The surface covered by this binder was a largely hydrophobic stretch of helices near the target's N-terminus, together with the loop that followed them and a neighbouring patch from much later in the chain. The target was a sulfatase N-terminal domain-containing protein from Haloarcula, and the binder was a 64-residue minibinder with two helices.

Target sequence: MSFSDWFFDTVDRLQSDPSPKNLEIALRKLWAGLLGRFAPKQQEGQVVWDEDWDILVILDGCRADAMEEIIQGTSYQSLFADSKLETRWSVGGTSSEWIKKTFNERHSAEIQETAYITGNPYTDQIQYDEFSEFTHFGIASTEYDIRTVSPRKLTDHAINTWRKRDEKGVDRMIVHYMQPHAPFRSRPEWFREFKGTKKFGSKVWWRLCDGTVSHDDFWTAYIDNLEWILEEVSILSTSIDGSIALTADHGNAKGECGVYGHPKGVPVSAVREVPWITLDGIDTEEYTPEYNVSDSGGDDQKPARESQLEALGYK

Starting binder sequence: MSEEERKEIERIYEERIEENIPVMDMLDEILKKIGSEPAIKLFRRHKQDGLNFLKEWRDKKLSQ

Computed backbone of the complex, before any changes:
């Protein structure tokens, strides 16, 4: 798109609905595009296939500074005792971009040896899908009064898959959790209908932006959601043999450079800089998975993808 | 870092500012004609965010 075309499209959007709220939304969308024009040439993103790992854990939307805060705390010091927090620049600013750039024919040899276990709804962005194992888990009701992708189902399936990896022809495994991405388990009222009001869904970032949700309340809920998935990582670390790498597909902005969430194409470190940390997994054989692959479809009778997008706040 | 590398970082920084200021000025004028003070205030905050972004980029590159 030429600059003139982009400029006139922008002017049209600003003039088409000049109400204060619609102008604010339009200006924030405009800003994401303008920020892309400000940015000098960005560094190339990390190619996870070039890193050394047996099991790669993707924490959807995990900011590097959130992981740093948890590691500096006391609750997870033993889990990370021998680990160093690093960062990487992600190949994508969204899950769909990360999936498209990671799972394509350029990496076909690596993909063919890899089990991909995912709760992320953008599986249609996979450009090369000949995995040694592929499993997608949809939304389900959880014990926290929210509907999201159950992290324990992914954990249990990953453990079963890895323990049987020789017979399945699996050399590496990627586990793509939806957490810490919304819904947040500590604030179910943000993500369910209450007395006819619409749930926040993807709008939790707009609620942060418009001040309906304070930065402190948001951050507390986001950190708790990261802690939720670190419970799963703790199980993995004692239930699978191999090198485990934790990272994210992207982060999220909470106002940095005027950006909230992870709009496409923004070069903001809060969106693009992801944690990278390694653990040594040692299977003690003490944990017995309770779920199996038959749970991957869930009980939801709506179209799985549309229902997932709505529940996870994409619509 | 060589003096040539430092000068190139400074040139890119100035180029990005100079390329974007006319766009920002045009959008500011459009928002003045619409007449929404909240929109004008938000847009001017965004302009400052862009300048700060470039300054942070420059400072990070010069520290490498």
């Amino acid at each position: 798109m030429s600059f003139s075309d982009w400029f006139f499209d922008t002017v049209d959007r600003l003039q088409s609905d000049p109400s204060p709220k619609n102008l604010e939304i339009a200006l924030r969308k405009l800003w994401a595009g303008l920020l892309g024009r400000f940015a000098p040439k960005q560094q190339e993103g990390q190619v996870v296939w070039d890193e050394d790992w047996d099991i790669l854990v993707i924490l959807d939307g995990c900011r590097a500074d959130a992981m740093e805060e948890i590691i500096q705390g006391t609750s997870y010091q033993s889990l990370f005792a021998d680990s160093k927090l690093e960062t990487r620049w992600s190949v994508g600013g969204t899950s769909s971009e990360w999936i498209k750039k990671t799972f394509n024919e350029r990496h076909s040899a690596e993909i063919q040896e890899t089990a991909y276990i995912t709760g992320n709804p953008y599986t249609d962005q996979i450009q090369y899908d000949e995995f040694s194992e592929f499993t997608h888990f949809g939304i389900a009701s959880t014990e926290y009064d929210i509907r999201t992708v159950s992290p324990r189902k992914l954990t249990d399936h990953a453990i079963n898959t890895w323990r049987k990896r020789d017979e399945k022809g699996v050399d590496r495994m990627i586990v793509h959790y939806m957490q810490p991405h919304a819904p947040f388990r500590s604030r179910p009222e943000w993500f369910r209908e209450f007395k006819g009001t619409k749930k926040f869904g993807s709008k939790v970032w707009w609620r942060l932006c418009d001040g309906t949700v304070s930065h402190d309340d948001f951050w507390t809920a986001y950190i708790d959601n990261l802690e939720w998935i670190l419970e799963e990582v703790s199980i993995l670390s004692t239930s699978i043999d191999g090198s485990i790498a934790l990272t994210a597909d992207h982060g999220n902005a909470k106002g940095e450079c005027g950006v909230y969430g992870h709009p496409k194409g923004v070069p903001v470190s809060a969106v693009r800089e992801v944690p990278w940390i390694t653990l040594d997994g040692i299977d003690t054989e003490e944990y017995t998975p309770e779920y199996n692959v038959s749970d991957s479809g869930g009980d939801d009778q709506k179209p799985a993808r549309e229902s997932q997008l709505e529940a996870l706040g994409y619509k | 870092m060589s003096e040539e590398e430092r000068k190139e970082i400074e040139r890119i920084y100035e180029e990005r500012i100079e390329e974007n200021i006319p766009v920002m000025d045009m959008l500011d004028e459009i928002l003045k004609k619409i007449g929404s003070e909240p929109a004008i205030k938000l847009f001017r905050r965004h302009k400052q965010d862009g300048l700060n972004f470039l300054k942070e980029w420059r400072d990070k590159k010069l520290s490498q």

At the outset, the binder's first helix ran past the target's Phe7, Trp31, Phe38 and Pro40, while its second reached from the target's Leu23 and Leu27 to Cys257 and Gly258. All structures and outcomes here were computed predictions, plausible but never verified by measurement. Each candidate carried script-chosen substitutions in the binder and was compared with the incumbent, the best design up to that point.

The first candidate was p.Met26Phe + p.Leu27Phe, in the first helix. Both original residues touched the target's Phe7, and the binder's Leu27 also met the target's Leu30. The result was a predicted loss, and the binder could not be placed reliably. Adjacent rigid rings may have crowded this surface, though neither substitution was tested alone.

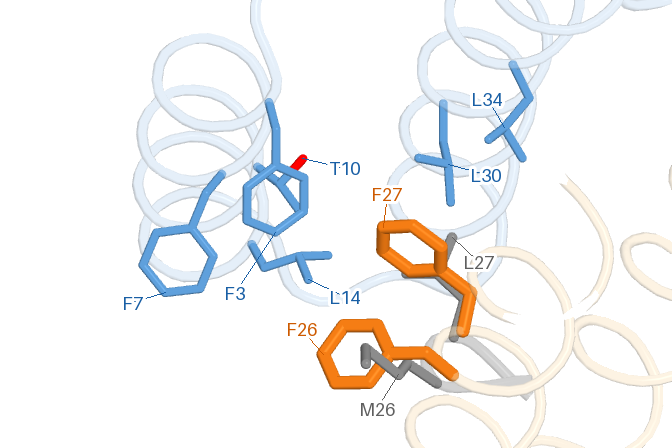
The p.Met26Phe + p.Leu27Phe sites near target Phe7 and Leu30, with old side chains in gray, new ones in orange and target residues in blue. Here and below, any dashes link polar atoms that lie close in one sampled model; the text follows the consensus of the predictions, so the two can differ.

In p.Asn20Leu, the change fell on a first-helix asparagine that lay against the target's Phe38. A large predicted gain made this the incumbent. Leucine kept the same partner, and the binder's Glu19 also reached that ring, while its Met24 and Leu54 left it. A nonpolar side chain probably suited the aromatic surface better than an amide, which is costly to take out of water.

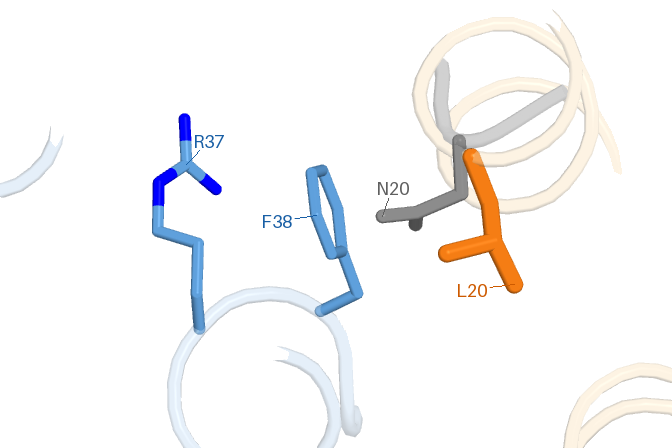
The p.Asn20Leu substitution beside target Arg37 and Phe38.

Near the binder's C-terminus, p.Lys61Val replaced a lysine that hydrogen-bonded to the backbone of the target's Gln42. It brought a large predicted loss, with no dependable binding arrangement. Valine's short side chain cannot donate that bond and is less comfortable in a helix, and either feature could have contributed.

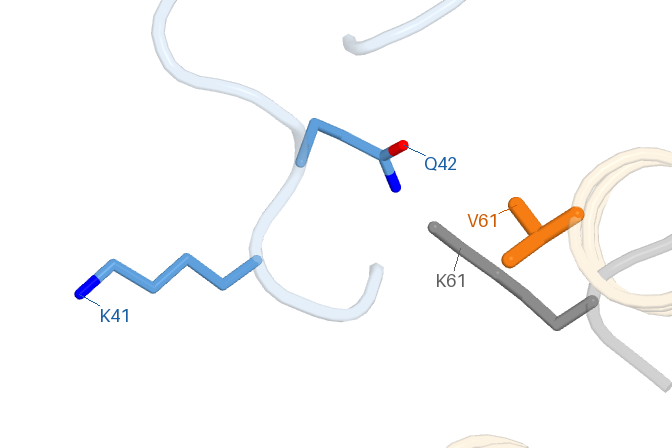
The p.Lys61Val substitution beside target Lys41 and Gln42.

The candidate p.Ile17Lys + p.Met26Ile altered the first helix, where Ile17 had no consistent target partner and Met26 rested on the target's Phe7 and Phe8. The pair gave a predicted gain and was carried forward. Neither new residue held a steady contact. The binder's Phe43 picked up the target's Leu30, but some packing on the target's Phe7 and Gln15 disappeared, so the contacts did not explain the improvement.

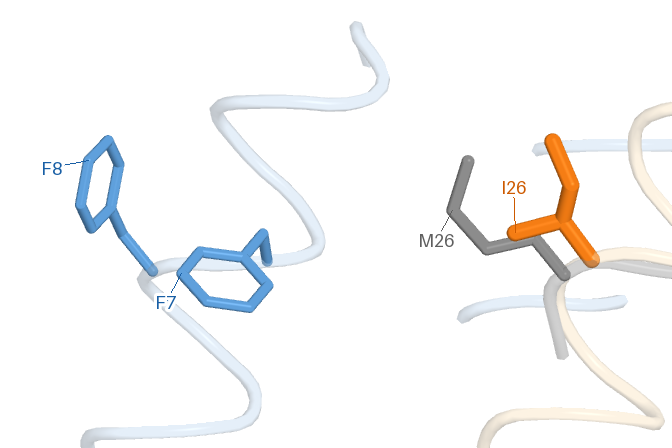
The p.Met26Ile substitution near target Phe7 and Phe8.

Both helices changed in p.Leu20Gln + p.Leu54Phe, whose original leucines touched the target's Phe38 and Pro40, respectively. The predicted loss was large, and no trustworthy placement emerged. Putting an amide back at position 20 plausibly undid leucine's advantage, although the larger residue at 54 might also have interfered.

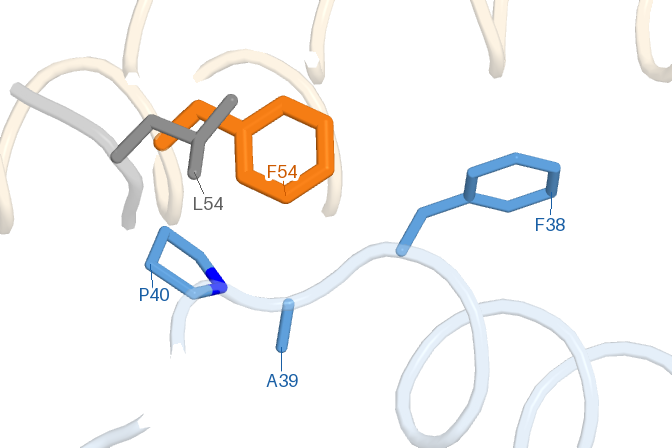
The p.Leu54Phe substitution near target Phe38, Ala39 and Pro40.

In the second helix, p.Phe43Asn + p.His46Phe replaced a phenylalanine lying on the target's Leu27, Leu30 and Leu34, and a histidine touching its Trp31 and Gly258. This candidate became the incumbent with a predicted gain. The binder's Asn43 only grazed the target's Leu27, but Phe46 kept histidine's partners and added the target's Leu27 and Arg28. Broader packing by a more hydrophobic ring may have outweighed the contacts surrendered at 43, though the two effects were not separated.

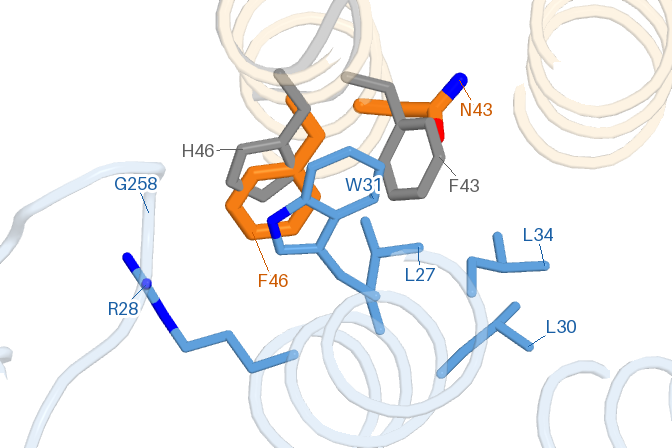
The p.Phe43Asn + p.His46Phe sites among target Leu27, Arg28, Trp31 and Gly258.

Next came p.Leu20Asn + p.Asn43Phe, which restored two starting residues. The binder's Leu20 had covered the target's Phe38, and Asn43 had brushed the target's Leu27. A large predicted loss followed. Phe43 settled against that leucine, but Asn20 found no stable partner, and the binder's Ile12 and Arg16 lost contacts with the target's Pro40 and Ala39, respectively. Given the earlier single substitution, position 20 was the likelier cause.

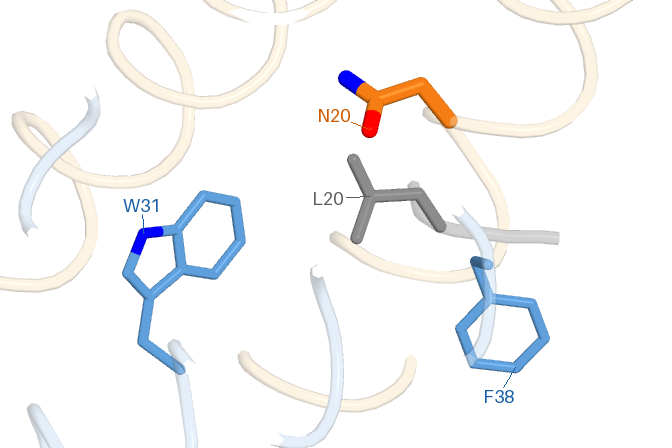
The p.Leu20Asn substitution near target Trp31 and Phe38.

Toward the end of the first helix, p.Ile30Trp + p.Ile34Val changed isoleucines that both met the target's Gln15, the former also touching its Val11 and the latter its Leu23. The prediction was essentially unchanged, so the incumbent stayed. Trp30 reached the target's Leu23 while Val34 scarcely touched it, suggesting that the larger residue compensated for the smaller.

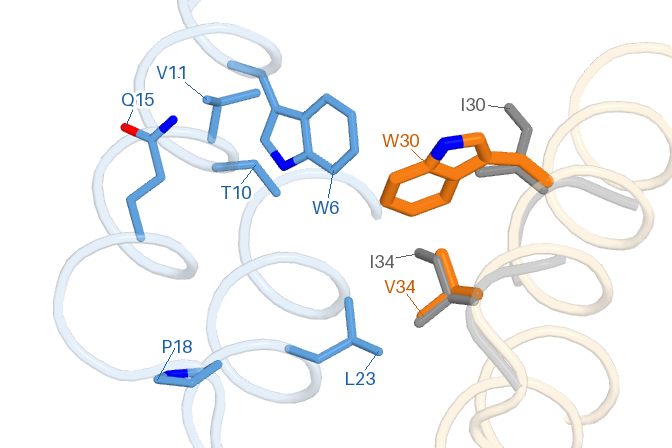
The p.Ile30Trp + p.Ile34Val sites near target Val11, Gln15 and Leu23.

With p.Phe46Ile, a branched aliphatic side chain replaced the ring that spanned the target's Leu27, Arg28, Trp31 and Gly258. This produced a large predicted loss. Of those partners, isoleucine retained only Trp31. Hydrophobicity alone was apparently insufficient here, and the ring's reach and flat shape probably mattered.

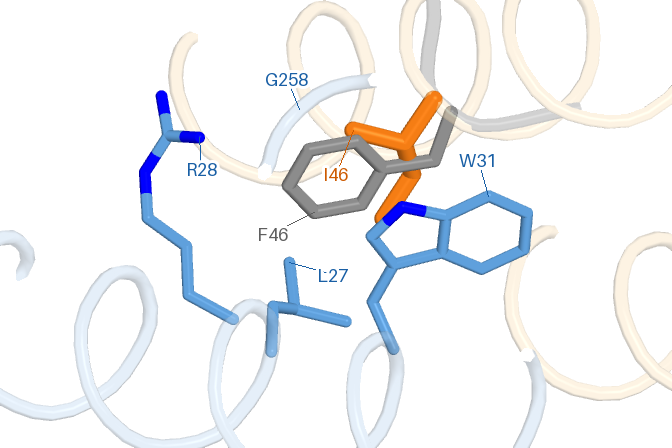
The p.Phe46Ile substitution among target Leu27, Arg28, Trp31 and Gly258.

The substitution p.Arg16Ile concerned a first-helix arginine that hydrogen-bonded to the backbone of the target's Phe38 and Ala39 and leaned on its Pro40. The outcome was a large predicted loss. The binder shifted, bringing Ile16 onto the target's Leu34 and Phe38 and taking the binder's Leu20 off that ring. Arginine's bonds had likely helped hold the helix in register, a job that new hydrophobic contacts did not replace.

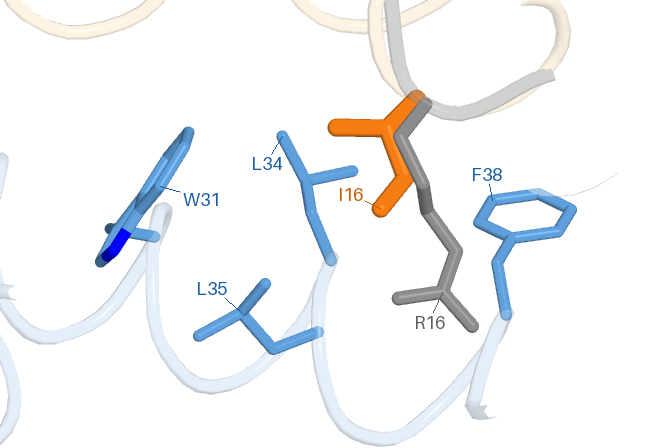
The p.Arg16Ile substitution near target Leu34 and Phe38, with the old binder laid onto the new pose.

Another candidate, p.Phe46Asp, put a carboxylate where the binder's ring had met the target's Leu27, Arg28, Trp31 and Gly258. It registered a predicted loss. Aspartate touched only Trp31, with no salt bridge appearing to the target's Arg28. Reduced coverage was again a plausible reason, but the contacts left unclear why aspartate cost less than isoleucine.

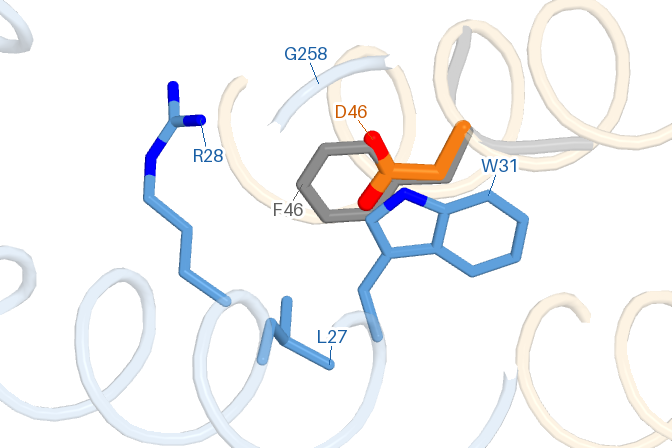
The p.Phe46Asp substitution among target Leu27, Arg28, Trp31 and Gly258.

The pair p.Arg45Val + p.Phe53Ile lay in the second helix. Arg45 had no regular target contact, whereas Phe53 sat among the target's Leu35, Ala39, Gln42, Cys257 and Val268. There was a large predicted loss, and the binder's position became uncertain. Removing a ring that bridged separate target segments was a likely cause, although two new beta-branched residues could also have weakened the helix.

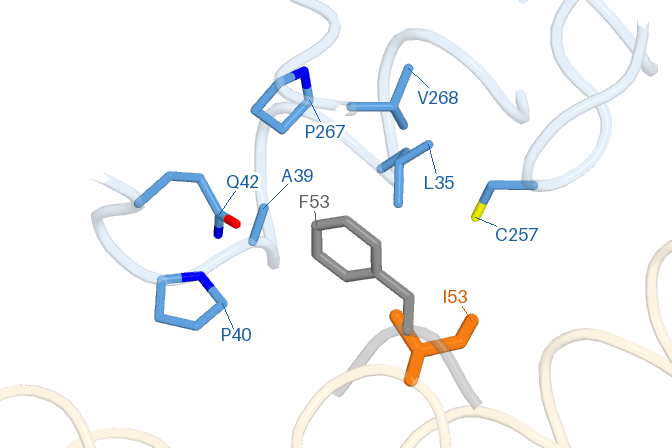
The p.Phe53Ile substitution near target Leu35, Ala39 and Cys257, with the variant laid onto the earlier design's pose.

In p.Asp49Asn, an amide replaced a second-helix carboxylate that touched the target's Cys257 and hydrogen-bonded to the backbone of its Gly258. The prediction stayed about level, and the substitution was not kept. Asparagine preserved the packing without the bond, which suggested that this bond contributed little on balance.

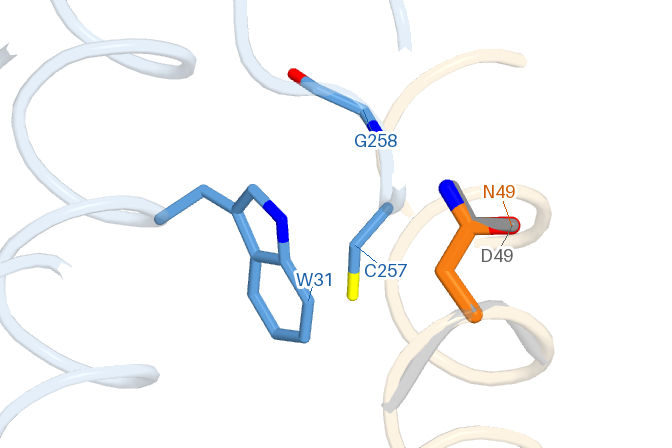
The p.Asp49Asn substitution near target Trp31, Cys257 and Gly258.

The candidate p.Met24Trp enlarged a first-helix residue resting on the target's Trp31. A predicted loss resulted. Tryptophan kept that partner, but the binder's Arg16 and Asp49 lost their bonds to the backbone of the target's Ala39 and Gly258. The bulky indole may have disturbed the wider fit where flexible methionine could adapt.

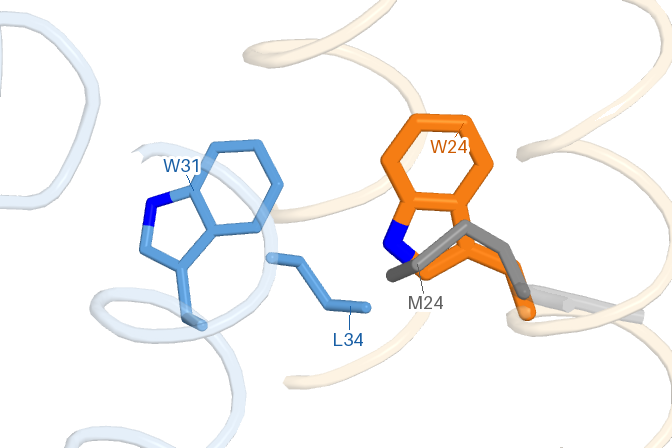
The p.Met24Trp substitution beside target Trp31 and Leu34.

With p.Ile30Val, the binder side chain lying against the target's Val11 and Gln15 became one carbon smaller. Neither a gain nor a loss was predicted, and the incumbent remained. Valine held the same partners, and the binder's Trp57 added a contact with the target's Gln42. The extra carbon seemed dispensable.

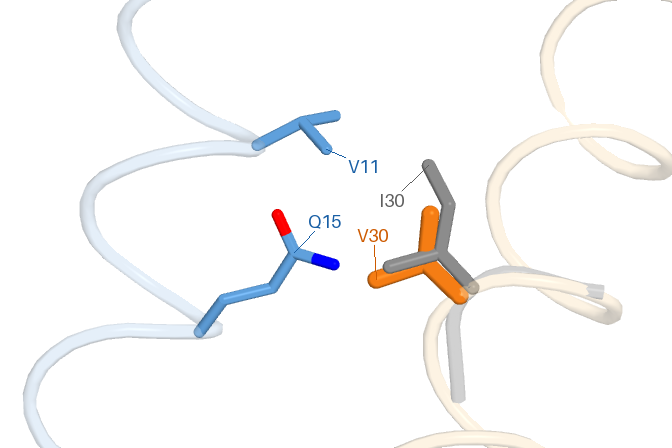
The p.Ile30Val substitution beside target Val11 and Gln15.

In p.Ser36His + p.Leu42Tyr, the original serine sat in the binder's connecting loop and just reached the target's Leu23, while the second-helix leucine lay across the target's Glu24, Leu27 and Arg28. Together the substitutions gave a predicted loss. His36 met the target's Pro20 and Leu23, and Tyr42 hydrogen-bonded to the target's Glu24 but gave up leucine's other partners. The binder's Lys61 also lost its backbone bond. The new interactions perhaps failed to repay those lost, though neither substitution was isolated.

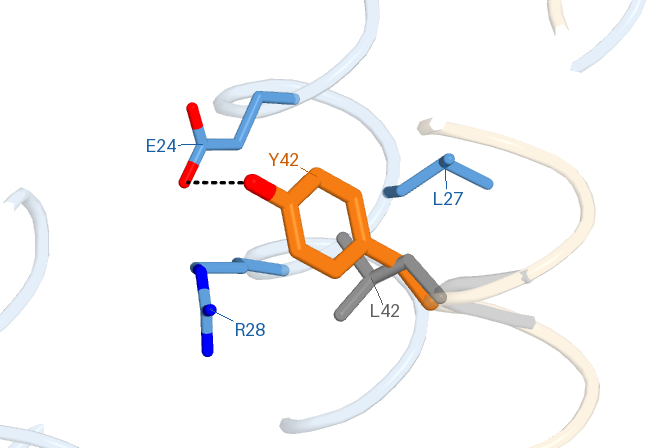
The p.Leu42Tyr substitution near target Glu24, Leu27 and Arg28.

The candidate p.Leu27Ile + p.Phe53Tyr changed a binder leucine touching the target's Phe7 and Leu30, and the ring lodged among the target's Leu35, Ala39, Gln42, Cys257 and Val268. It was a predicted tie and was not adopted. Ile27 kept leucine's partners. Tyr53 hydrogen-bonded to the target's Gln42 and the backbone of its Pro40 and Pro267, but left its Leu35 and Val268, and the binder's Ile12 and Arg16 each gave up a loop contact. New polar bonds may have roughly offset those losses.

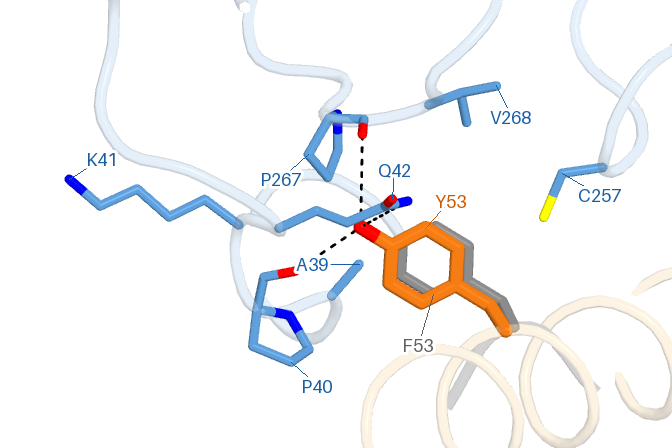
The p.Phe53Tyr substitution among target Pro40, Gln42, Cys257 and Pro267.

The best design overall was therefore p.Ile17Lys + p.Asn20Leu + p.Met26Ile + p.Phe43Asn + p.His46Phe. It showed a large predicted gain over the start, and its interface was modelled with confidence.

Final binder sequence: MSEEERKEIERIYEERKEELIPVMDILDEILKKIGSEPAIKLNRRFKQDGLNFLKEWRDKKLSQ

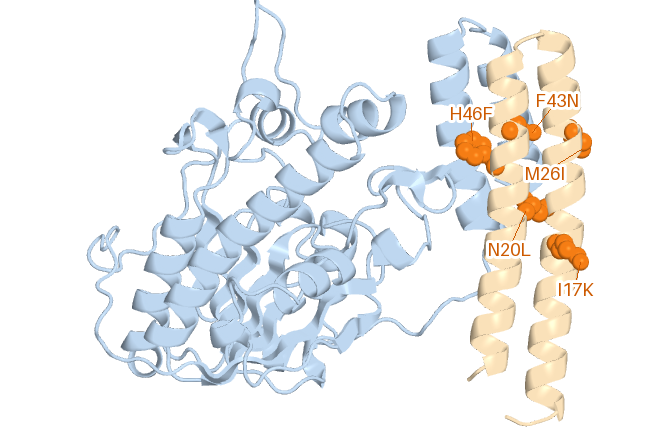
The final complex, with the target in pale blue, the binder in pale orange and side chains that differ from the start as orange spheres.

For this target, the predictions favored well-fitted hydrophobic packing along the helices, combined with hydrogen bonds to the backbone of the following loop. The clearest preferences came from single substitutions: leucine at binder position 20 against the target's Phe38, phenylalanine at 46 across the target's Leu27, Arg28, Trp31 and Gly258, and long hydrogen-bond donors at 16 and 61, here arginine and lysine. Methionine was preferred to tryptophan at 24. Paired substitutions suggested, less firmly, an aromatic ring at 53 and leucine at 42.

Binder positions 30 and 49 tolerated conservative changes, as did 27 and 34 within pairs, and position 43 did not need a ring when 46 was phenylalanine. The predictions disfavored amides at 20, isoleucine or aspartate at 46, short hydrophobic replacements for the donors at 16 and 61, and added aromatic bulk at 24 or at 26 and 27 together.